The binder, a nanobody, covers a largely helical surface of a DUF1318 domain-containing protein from Hahellaceae. This surface mixes hydrophobic side chains with many positively charged ones, mostly lysines.

Target sequence: MSFTRLSKPLRFLAVLPAIALLSLQAWALDLEEAKNQGLIGEQPNGYVAAVVSSPEAEALVQEINAKREDAYVRVAEKNKIDVSKVGALAGKKLIEKSEPGQFVRLPNGQWQKL

Starting binder: QVKLQQSGGGLVQPGGSLRLSCAASESISRNSIMGWYRQAPGNQRELVATILGGTFPDYADSVKGRFTISRDNAKNTVYLQMNNLEPGDTAVYYCNLIEFGASGLSDDYWGQGTQVTVSS

This is the structural model for those sequences.
């Protein structure tokens, strides 16, 4: 009598995926928005890190830091200096230019909201 | 757009001295990298000197002890003092500025070039 109603449990799974996917894509698209939302922040070494760890924040961190590493290596090779020194120079500038509400990492490893 | 205006240079005898100047059209970050490159005819442009963060100079081996890079932040200007010049120093000298943007990527700016000729 009621077996046909229980044979389609898949319909309630389809309601959530579209909304969740749109939310994730919006956060993954823009470094400055992620900094403004306090999801990622600048570090003295010139690389970003997640302020609050999440899969979305860590994925964006990896993407941004890969691009920065390529740029720092090019500058370091062209100028015959250590990549870490290039990163530190860039990091000081990036922290100096960070805006109120964004996070920067202190030398002791703690985050500071500006 | 940052523009780099070079001055100095010219013809000098071996053992002579010249001072090159490179003025930026706007303020330069203290955390930028500035440098001098040179290109002799038929050669690739080569690094001569850099100054990191305004305080840490470094030099190519061929010019160590003879050339001095310095930076005046108030005038947005970098200098190359060249002493005991040799015919092998003959080249077009280029000023370079590397600024870091908000994304952490770099912008690379070049001066127009200044001829230095060392001949007897």
């Amino acid at each position: 009598m009621s077996f046909t109603r229980l044979s389609k449990p898949l319909r309630f799974l389809a309601v959530l995926p579209a909304i969740a996917l749109l939310s994730l894509q919006a956060w993954a698209l823009d470094l400055e928005e992620a900094k403004n939302q306090g999801l990622i922040g600048e570090q003295p070494n010139g690389y970003v890190a997640a302020v609050v760890s999440s899969p979305e924040a860590e994925a964006l961190v990896q993407e941004i830091n890969a691009k920065r590493e390529d740029a720092y290596v090019r500058v370091a090779e062209k100028n015959k200096i250590d990549v870490s020194k290039v990163g530190a120079l860039a990091g000081k500038k990036l922290i100096e230019k960070s805006e109120p509400g964004q996070f920067v990492r202190l030398p002791n490893g703690q985050w500071q909201k500006l | 757009q940052v523009k780099l205006q070079q001055s100095g240079g010219g013809l000098v005898q071996p053992g002579g001295s010249l001072r090159l100047s490179c003025a930026a059209s706007e303020s330069i970050s203290r955390n930028s990298i500035m440098g001098w490159y040179r290109q002799a005819p038929g050669n690739q442009r080569e690094l001569v000197a850099t100054i990191l963060g305004g305080t840490f100079p470094d030099y190519a081996d061929s010019v160590k002890g003879r050339f001095t890079i310095s930076r005046d932040n108030a005038k947005n200007t970098v200098y190359l003092q060249m002493n005991n010049l040799e015919p092998g120093d003959t080249a077009v000298y280029y000023c370079n500025l590397i600024e870091f943007g908000a994304s952490g990527l770099s912008d690379d700016y070049w001066g127009q070039g200044t001829q230095v000729t060392v001949s007897s």

All structures and binding changes here are a model's predictions, not laboratory observations. Numbering runs sequentially along each chain, without an antibody scheme. Substitutions are always in the binder, and other numbered residues are the target's unless marked otherwise. Each round starts from the best design so far, the parent sequence.

## Round 1

Introducing T to S at position 55 and S to D at position 103 greatly increases predicted affinity. Position 55, in CDR2, has no steady target contact with either residue. Position 103, in CDR3, keeps its backbone hydrogen bond to R68. These contacts don't explain the gain, and neither substitution can take the credit alone. Both carry forward.

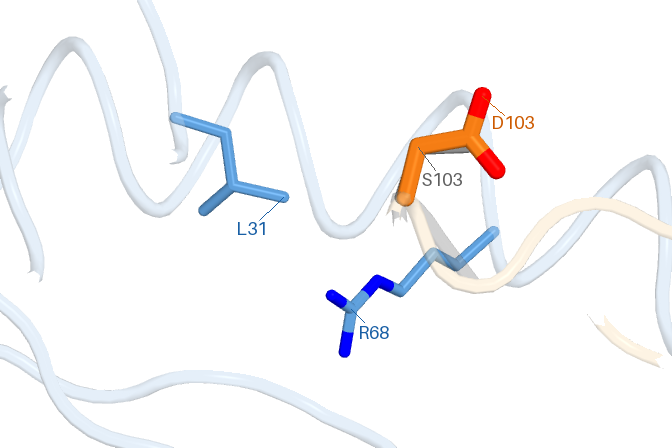
S to D at position 103 near L31 and R68, with the old side chain gray, the new one orange and target residues blue. Here and below, any dashes link polar atoms that lie close in one sampled model; the description keeps to bonds found in a majority of the models.

## Round 2

The thing to know about T to S at position 50 with F to T at position 100 is that the pair sharply weakens the predicted interaction. The model no longer places the binder confidently. In the parent sequence, the binder's T50 rests against N79, while its F100, in CDR3, lies against Y72, V86, L89 and A90. Losing that ring is a plausible cause, though the two changes are not separated.

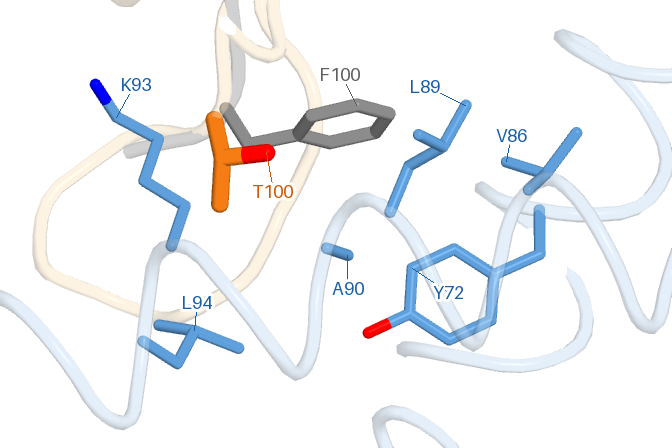
F to T at position 100, with Y72, V86, L89 and A90.

## Round 3

With L to F at position 52, predicted binding is much weaker than in the parent sequence. This CDR2 leucine touches I81, and phenylalanine reaches K85 and L89 as well. The extra contact brings no benefit, perhaps because a rigid ring fits poorly here.

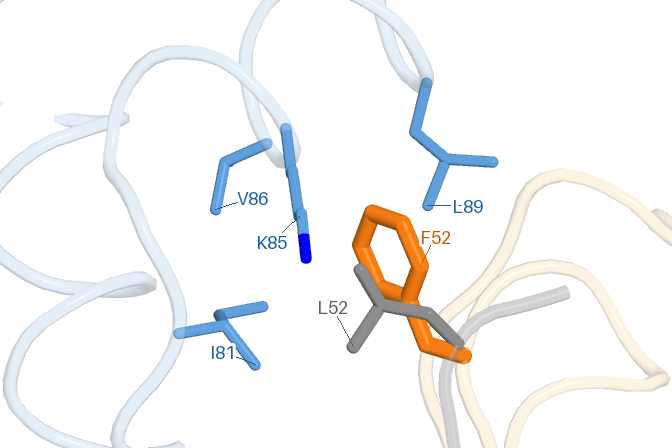
L to F at position 52, with I81, K85 and L89.

## Round 4

Introducing D to L at position 103 lowers predicted affinity substantially. The backbone hydrogen bond to R68 survives, so the contacts offer no explanation. A hydrophobic side chain may be unwelcome beside this charged arginine.

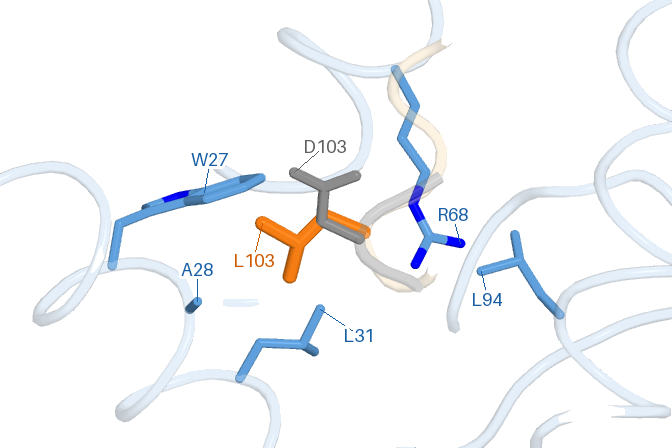
D to L at position 103, with L31, R68 and L94.

## Round 5

This variant adds L to F at position 52 and E to P at position 99, and it is predicted to be a far weaker binder. No reliable pose emerges. The phenylalanine was already costly alone, and proline removes the acid that lets CDR3 form a salt bridge with K93.

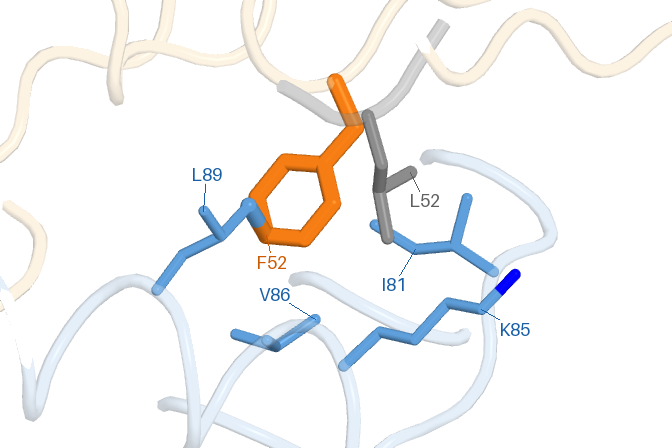
L to F at position 52, with I81, K85, V86 and L89.

## Round 6

E to I at position 99 renders the binder much less potent in the prediction. Its placement becomes uncertain, this time from a single change. Isoleucine cannot pair with the charge on K93, which suggests that the salt bridge helps anchor the loop.

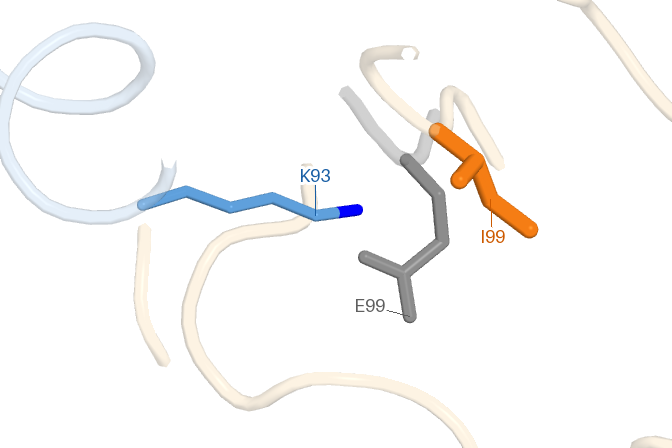
E to I at position 99, with K93.

## Round 7

Introducing D to N at position 58 greatly increases computed affinity. The CDR2 aspartate only grazes K80, whereas asparagine hydrogen-bonds to the backbone of N79 and K80. An amide can donate hydrogen bonds as well as accept them, which probably suits this target loop. The substitution joins the parent sequence.

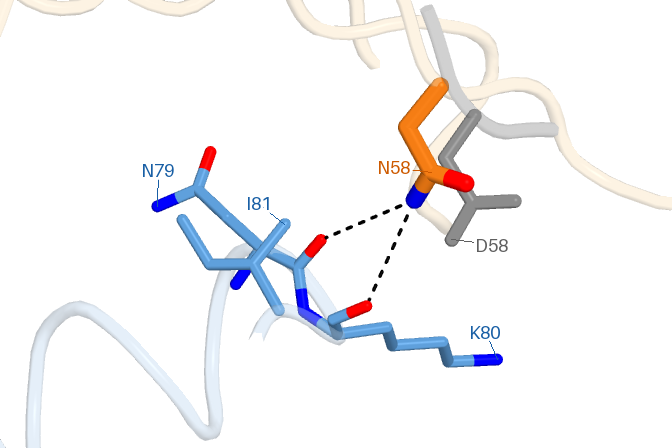
D to N at position 58, with N79, K80 and I81.

## Round 8

F to D at position 100 severely weakens the modelled interaction. The binder is left without a convincing pose. A small, charged side chain replaces the ring lying on Y72, V86, L89 and A90, and burying a charge against that hydrophobic patch is likely to be costly.

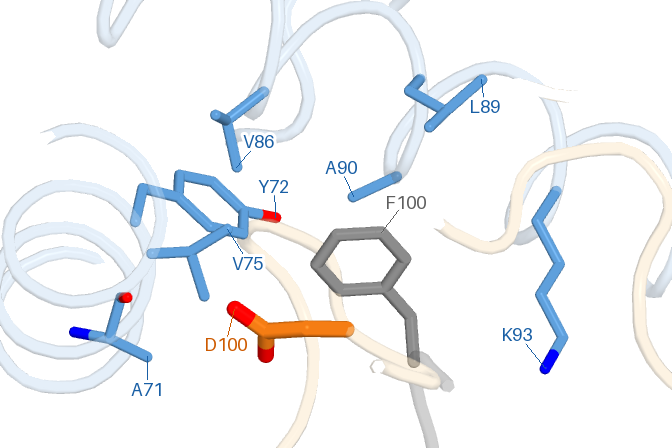
F to D at position 100, overlaid on the earlier design's pose, with Y72, V86, L89 and A90.

## Round 9

In the variant with R to S at position 30, predicted binding is weaker than in the parent sequence. This CDR1 arginine forms a salt bridge with E96, while serine makes no lasting contact. Even on a lysine-rich surface, a positive charge seems useful where it has an acidic partner.

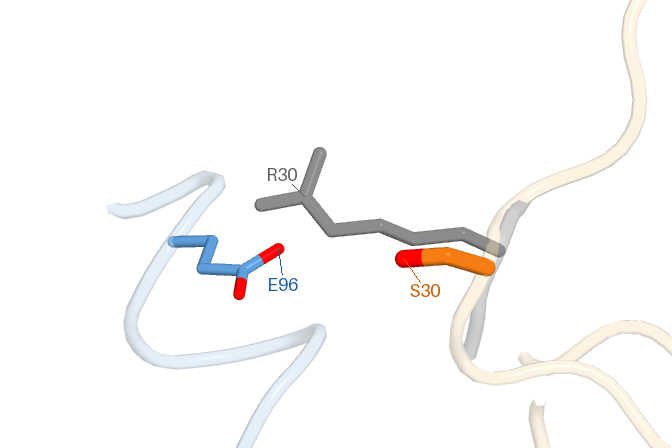
R to S at position 30, with E96.

## Round 10

Introducing L to I at position 52 and D to V at position 103 sharply lowers predicted affinity. The leucine now touches I81, K85 and L89, but isoleucine keeps only L89. Valine retains the backbone bond to R68. Elsewhere, the binder's N31, F100 and L105 lose their packing against K93, L89 and R68, respectively. Either substitution could be responsible.

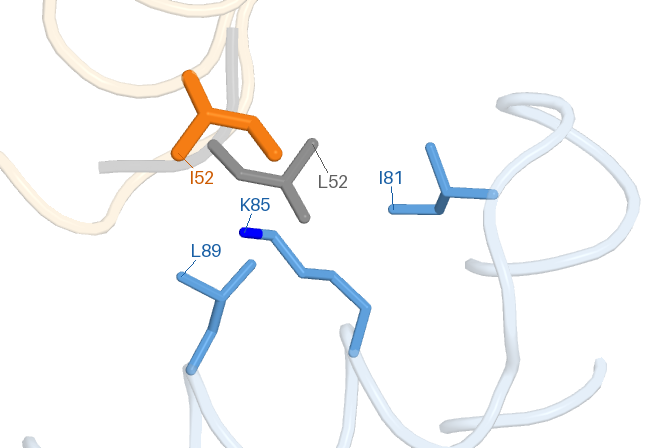
L to I at position 52, with I81, K85 and L89.

## Round 11

Built with L to R at position 52, this variant is predicted to bind about as well as the parent sequence. Arginine's long, flexible chain preserves the packing on I81, K85 and L89, which may make its charge tolerable so close to K85. Leucine stays.

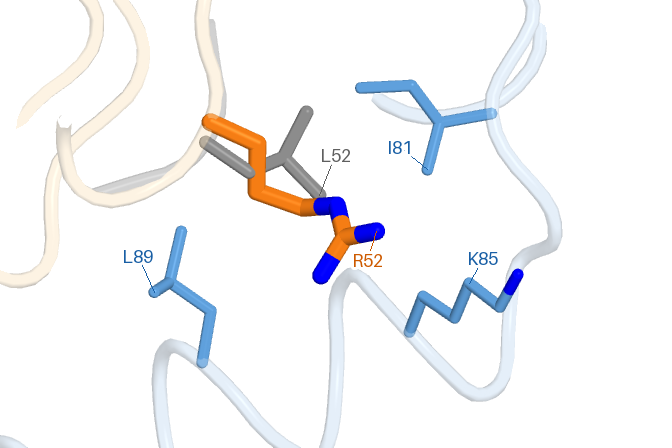
L to R at position 52, with I81, K85 and L89.

## Round 12

I to F at position 33 with L to F at position 52 renders the binder far less potent in the model. The complex has no dependable pose. Both original side chains touch L89, so two rings may crowd that spot, though the change at 52 was harmful by itself.

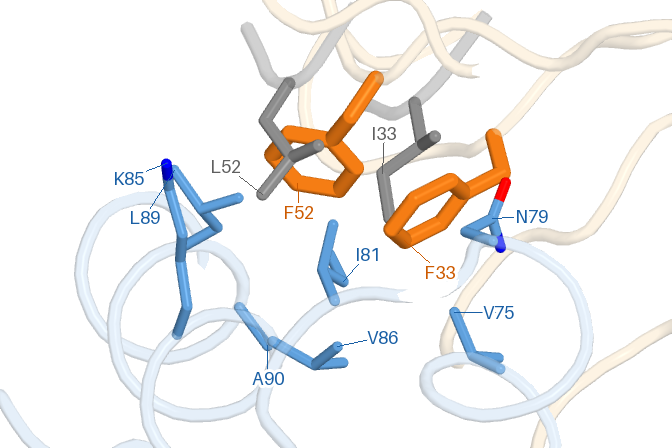
I to F at position 33 and L to F at position 52, with I81, K85, V86 and L89.

## Round 13

Introducing N to D at position 31 decreases predicted affinity. This CDR1 asparagine lies against L89, K92 and K93 and hydrogen-bonds to E96. Aspartate gains a salt bridge with K92, but gives up the K93 contact and that hydrogen bond, and puts a negative charge beside E96. The losses appear to outweigh the gain.

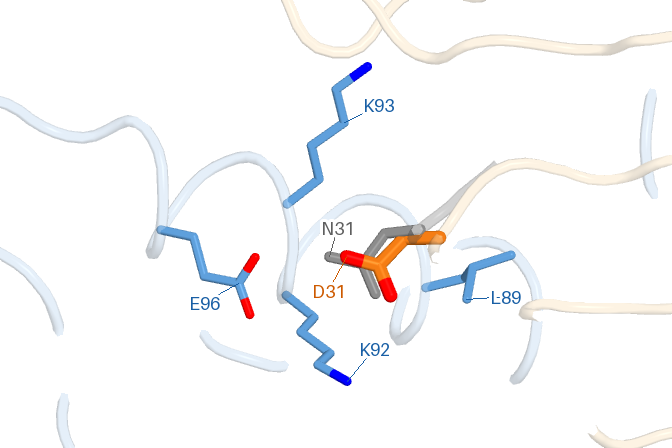
N to D at position 31, with L89, K92, K93 and E96.

## Round 14

The thing to know about S to P at position 106 is that it strengthens the predicted interaction. Serine just brushes V75, while proline settles against both A71 and V75. Its nonpolar ring suits these small hydrophobic residues and may also stiffen CDR3. The proline carries forward.

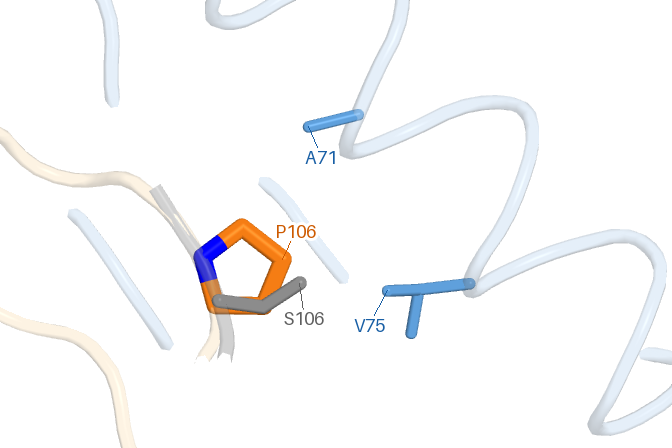
S to P at position 106, with A71 and V75.

## Round 15

With D to S at position 103, predicted binding is about as strong as in the parent sequence. Serine makes the same backbone hydrogen bond to R68. The negative charge therefore looks dispensable in this background, and a small polar residue may be all that is needed. Aspartate stays.

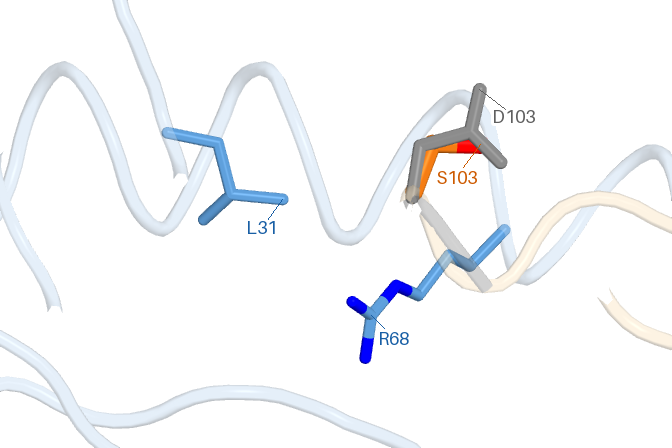
D to S at position 103, with L31 and R68.

## Round 16

Introducing F to R at position 100 lowers expected affinity steeply. The model cannot settle on a pose. Arginine probably makes a poor replacement for the ring on the hydrophobic patch, and it brings a positive charge toward R68 and K93.

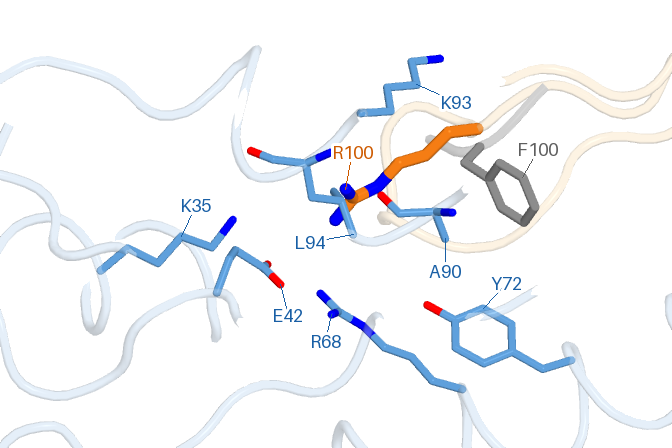
F to R at position 100, overlaid on the earlier design's pose, with R68, Y72, A90 and K93.

## Round 17

The variant with L to W at position 105 is predicted to be a much weaker binder. This CDR3 leucine lies along K67 and R68. Tryptophan keeps K67 but trades R68 for A71, and the binder's N31 loses touch with K93. The bulky ring may be nudging the binder out of position.

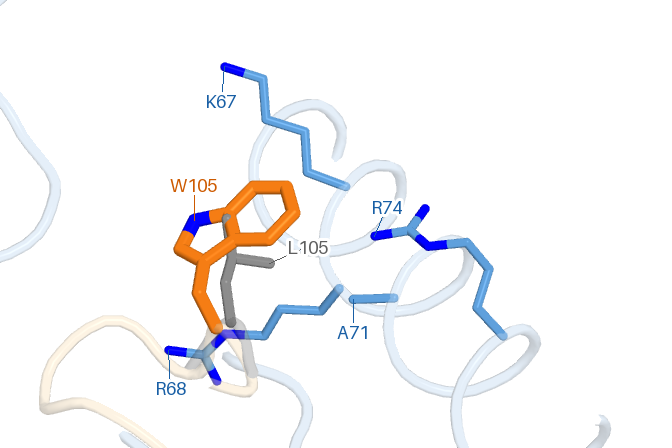
L to W at position 105, with K67, R68 and A71.

## Round 18

G to D at position 104 renders the binder far less potent in the prediction. The CDR3 glycine only skims R68, Y72 and L94. Aspartate forms salt bridges with K35, R68 and K97 and packs against L94, but sits close to the negative E42. Meanwhile, the binder's S29 and N31 lose K93, and its N31 also loses L89. Making room for a side chain may be pulling CDR1 away.

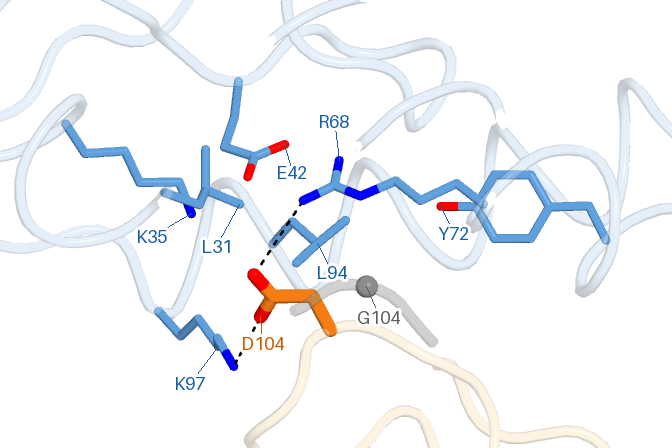
G to D at position 104, with K35, E42, R68, L94 and K97.

## Round 19

Introducing F to Y at position 100 greatly decreases predicted affinity. The ring still touches Y72, L89 and A90, and the backbone bond to K93 remains. Packing against V86 gives way to a hydrogen bond with its backbone. Even one added hydroxyl seems a poor fit for this hydrophobic site.

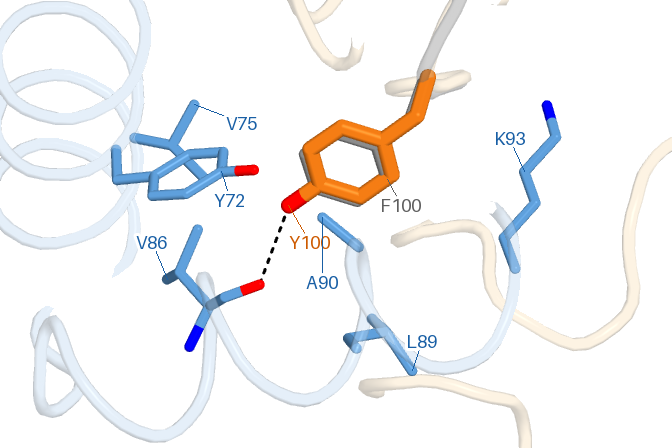
F to Y at position 100, with Y72, V86, L89 and A90.

## The final design

The best design comes from round 14. It carries T to S at position 55, D to N at position 58, S to D at position 103 and S to P at position 106. It has a confidently modelled interface and is predicted to bind far better than the starting nanobody.

Final binder: QVKLQQSGGGLVQPGGSLRLSCAASESISRNSIMGWYRQAPGNQRELVATILGGSFPNYADSVKGRFTISRDNAKNTVYLQMNNLEPGDTAVYYCNLIEFGADGLPDDYWGQGTQVTVSS

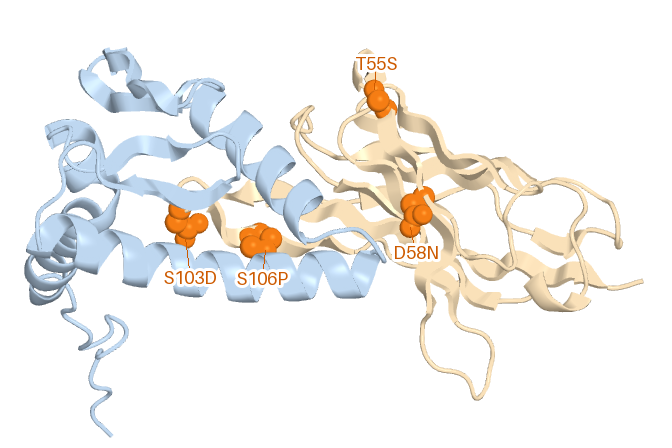
The final complex, with the target pale blue, the binder pale orange and side chains that differ from the start as orange spheres.

## What this target wants

The predictions favor phenylalanine at position 100, against Y72, V86, L89 and A90, over even its close relative tyrosine. Around it, they favor leucine at 105 along K67 and R68, and proline at 106 on A71 and V75. Position 52 takes leucine or arginine against I81, K85 and L89.

Among polar contacts, the model prefers glutamate at 99 for K93, arginine at 30 and asparagine at 31 for E96, and asparagine at 58 for the backbone of N79 and K80. Position 103 suits aspartate or serine. The binder's Y37, D108 and W110 also hold K78 in the final model, though they were never varied.

The predictions argue against bulky rings at 52 and 105, hydrophobic residues at 103, and adding acids simply because the target is rich in lysine. Aspartates at 31 and 104 both gain salt bridges, yet both lose existing packing and lower predicted affinity.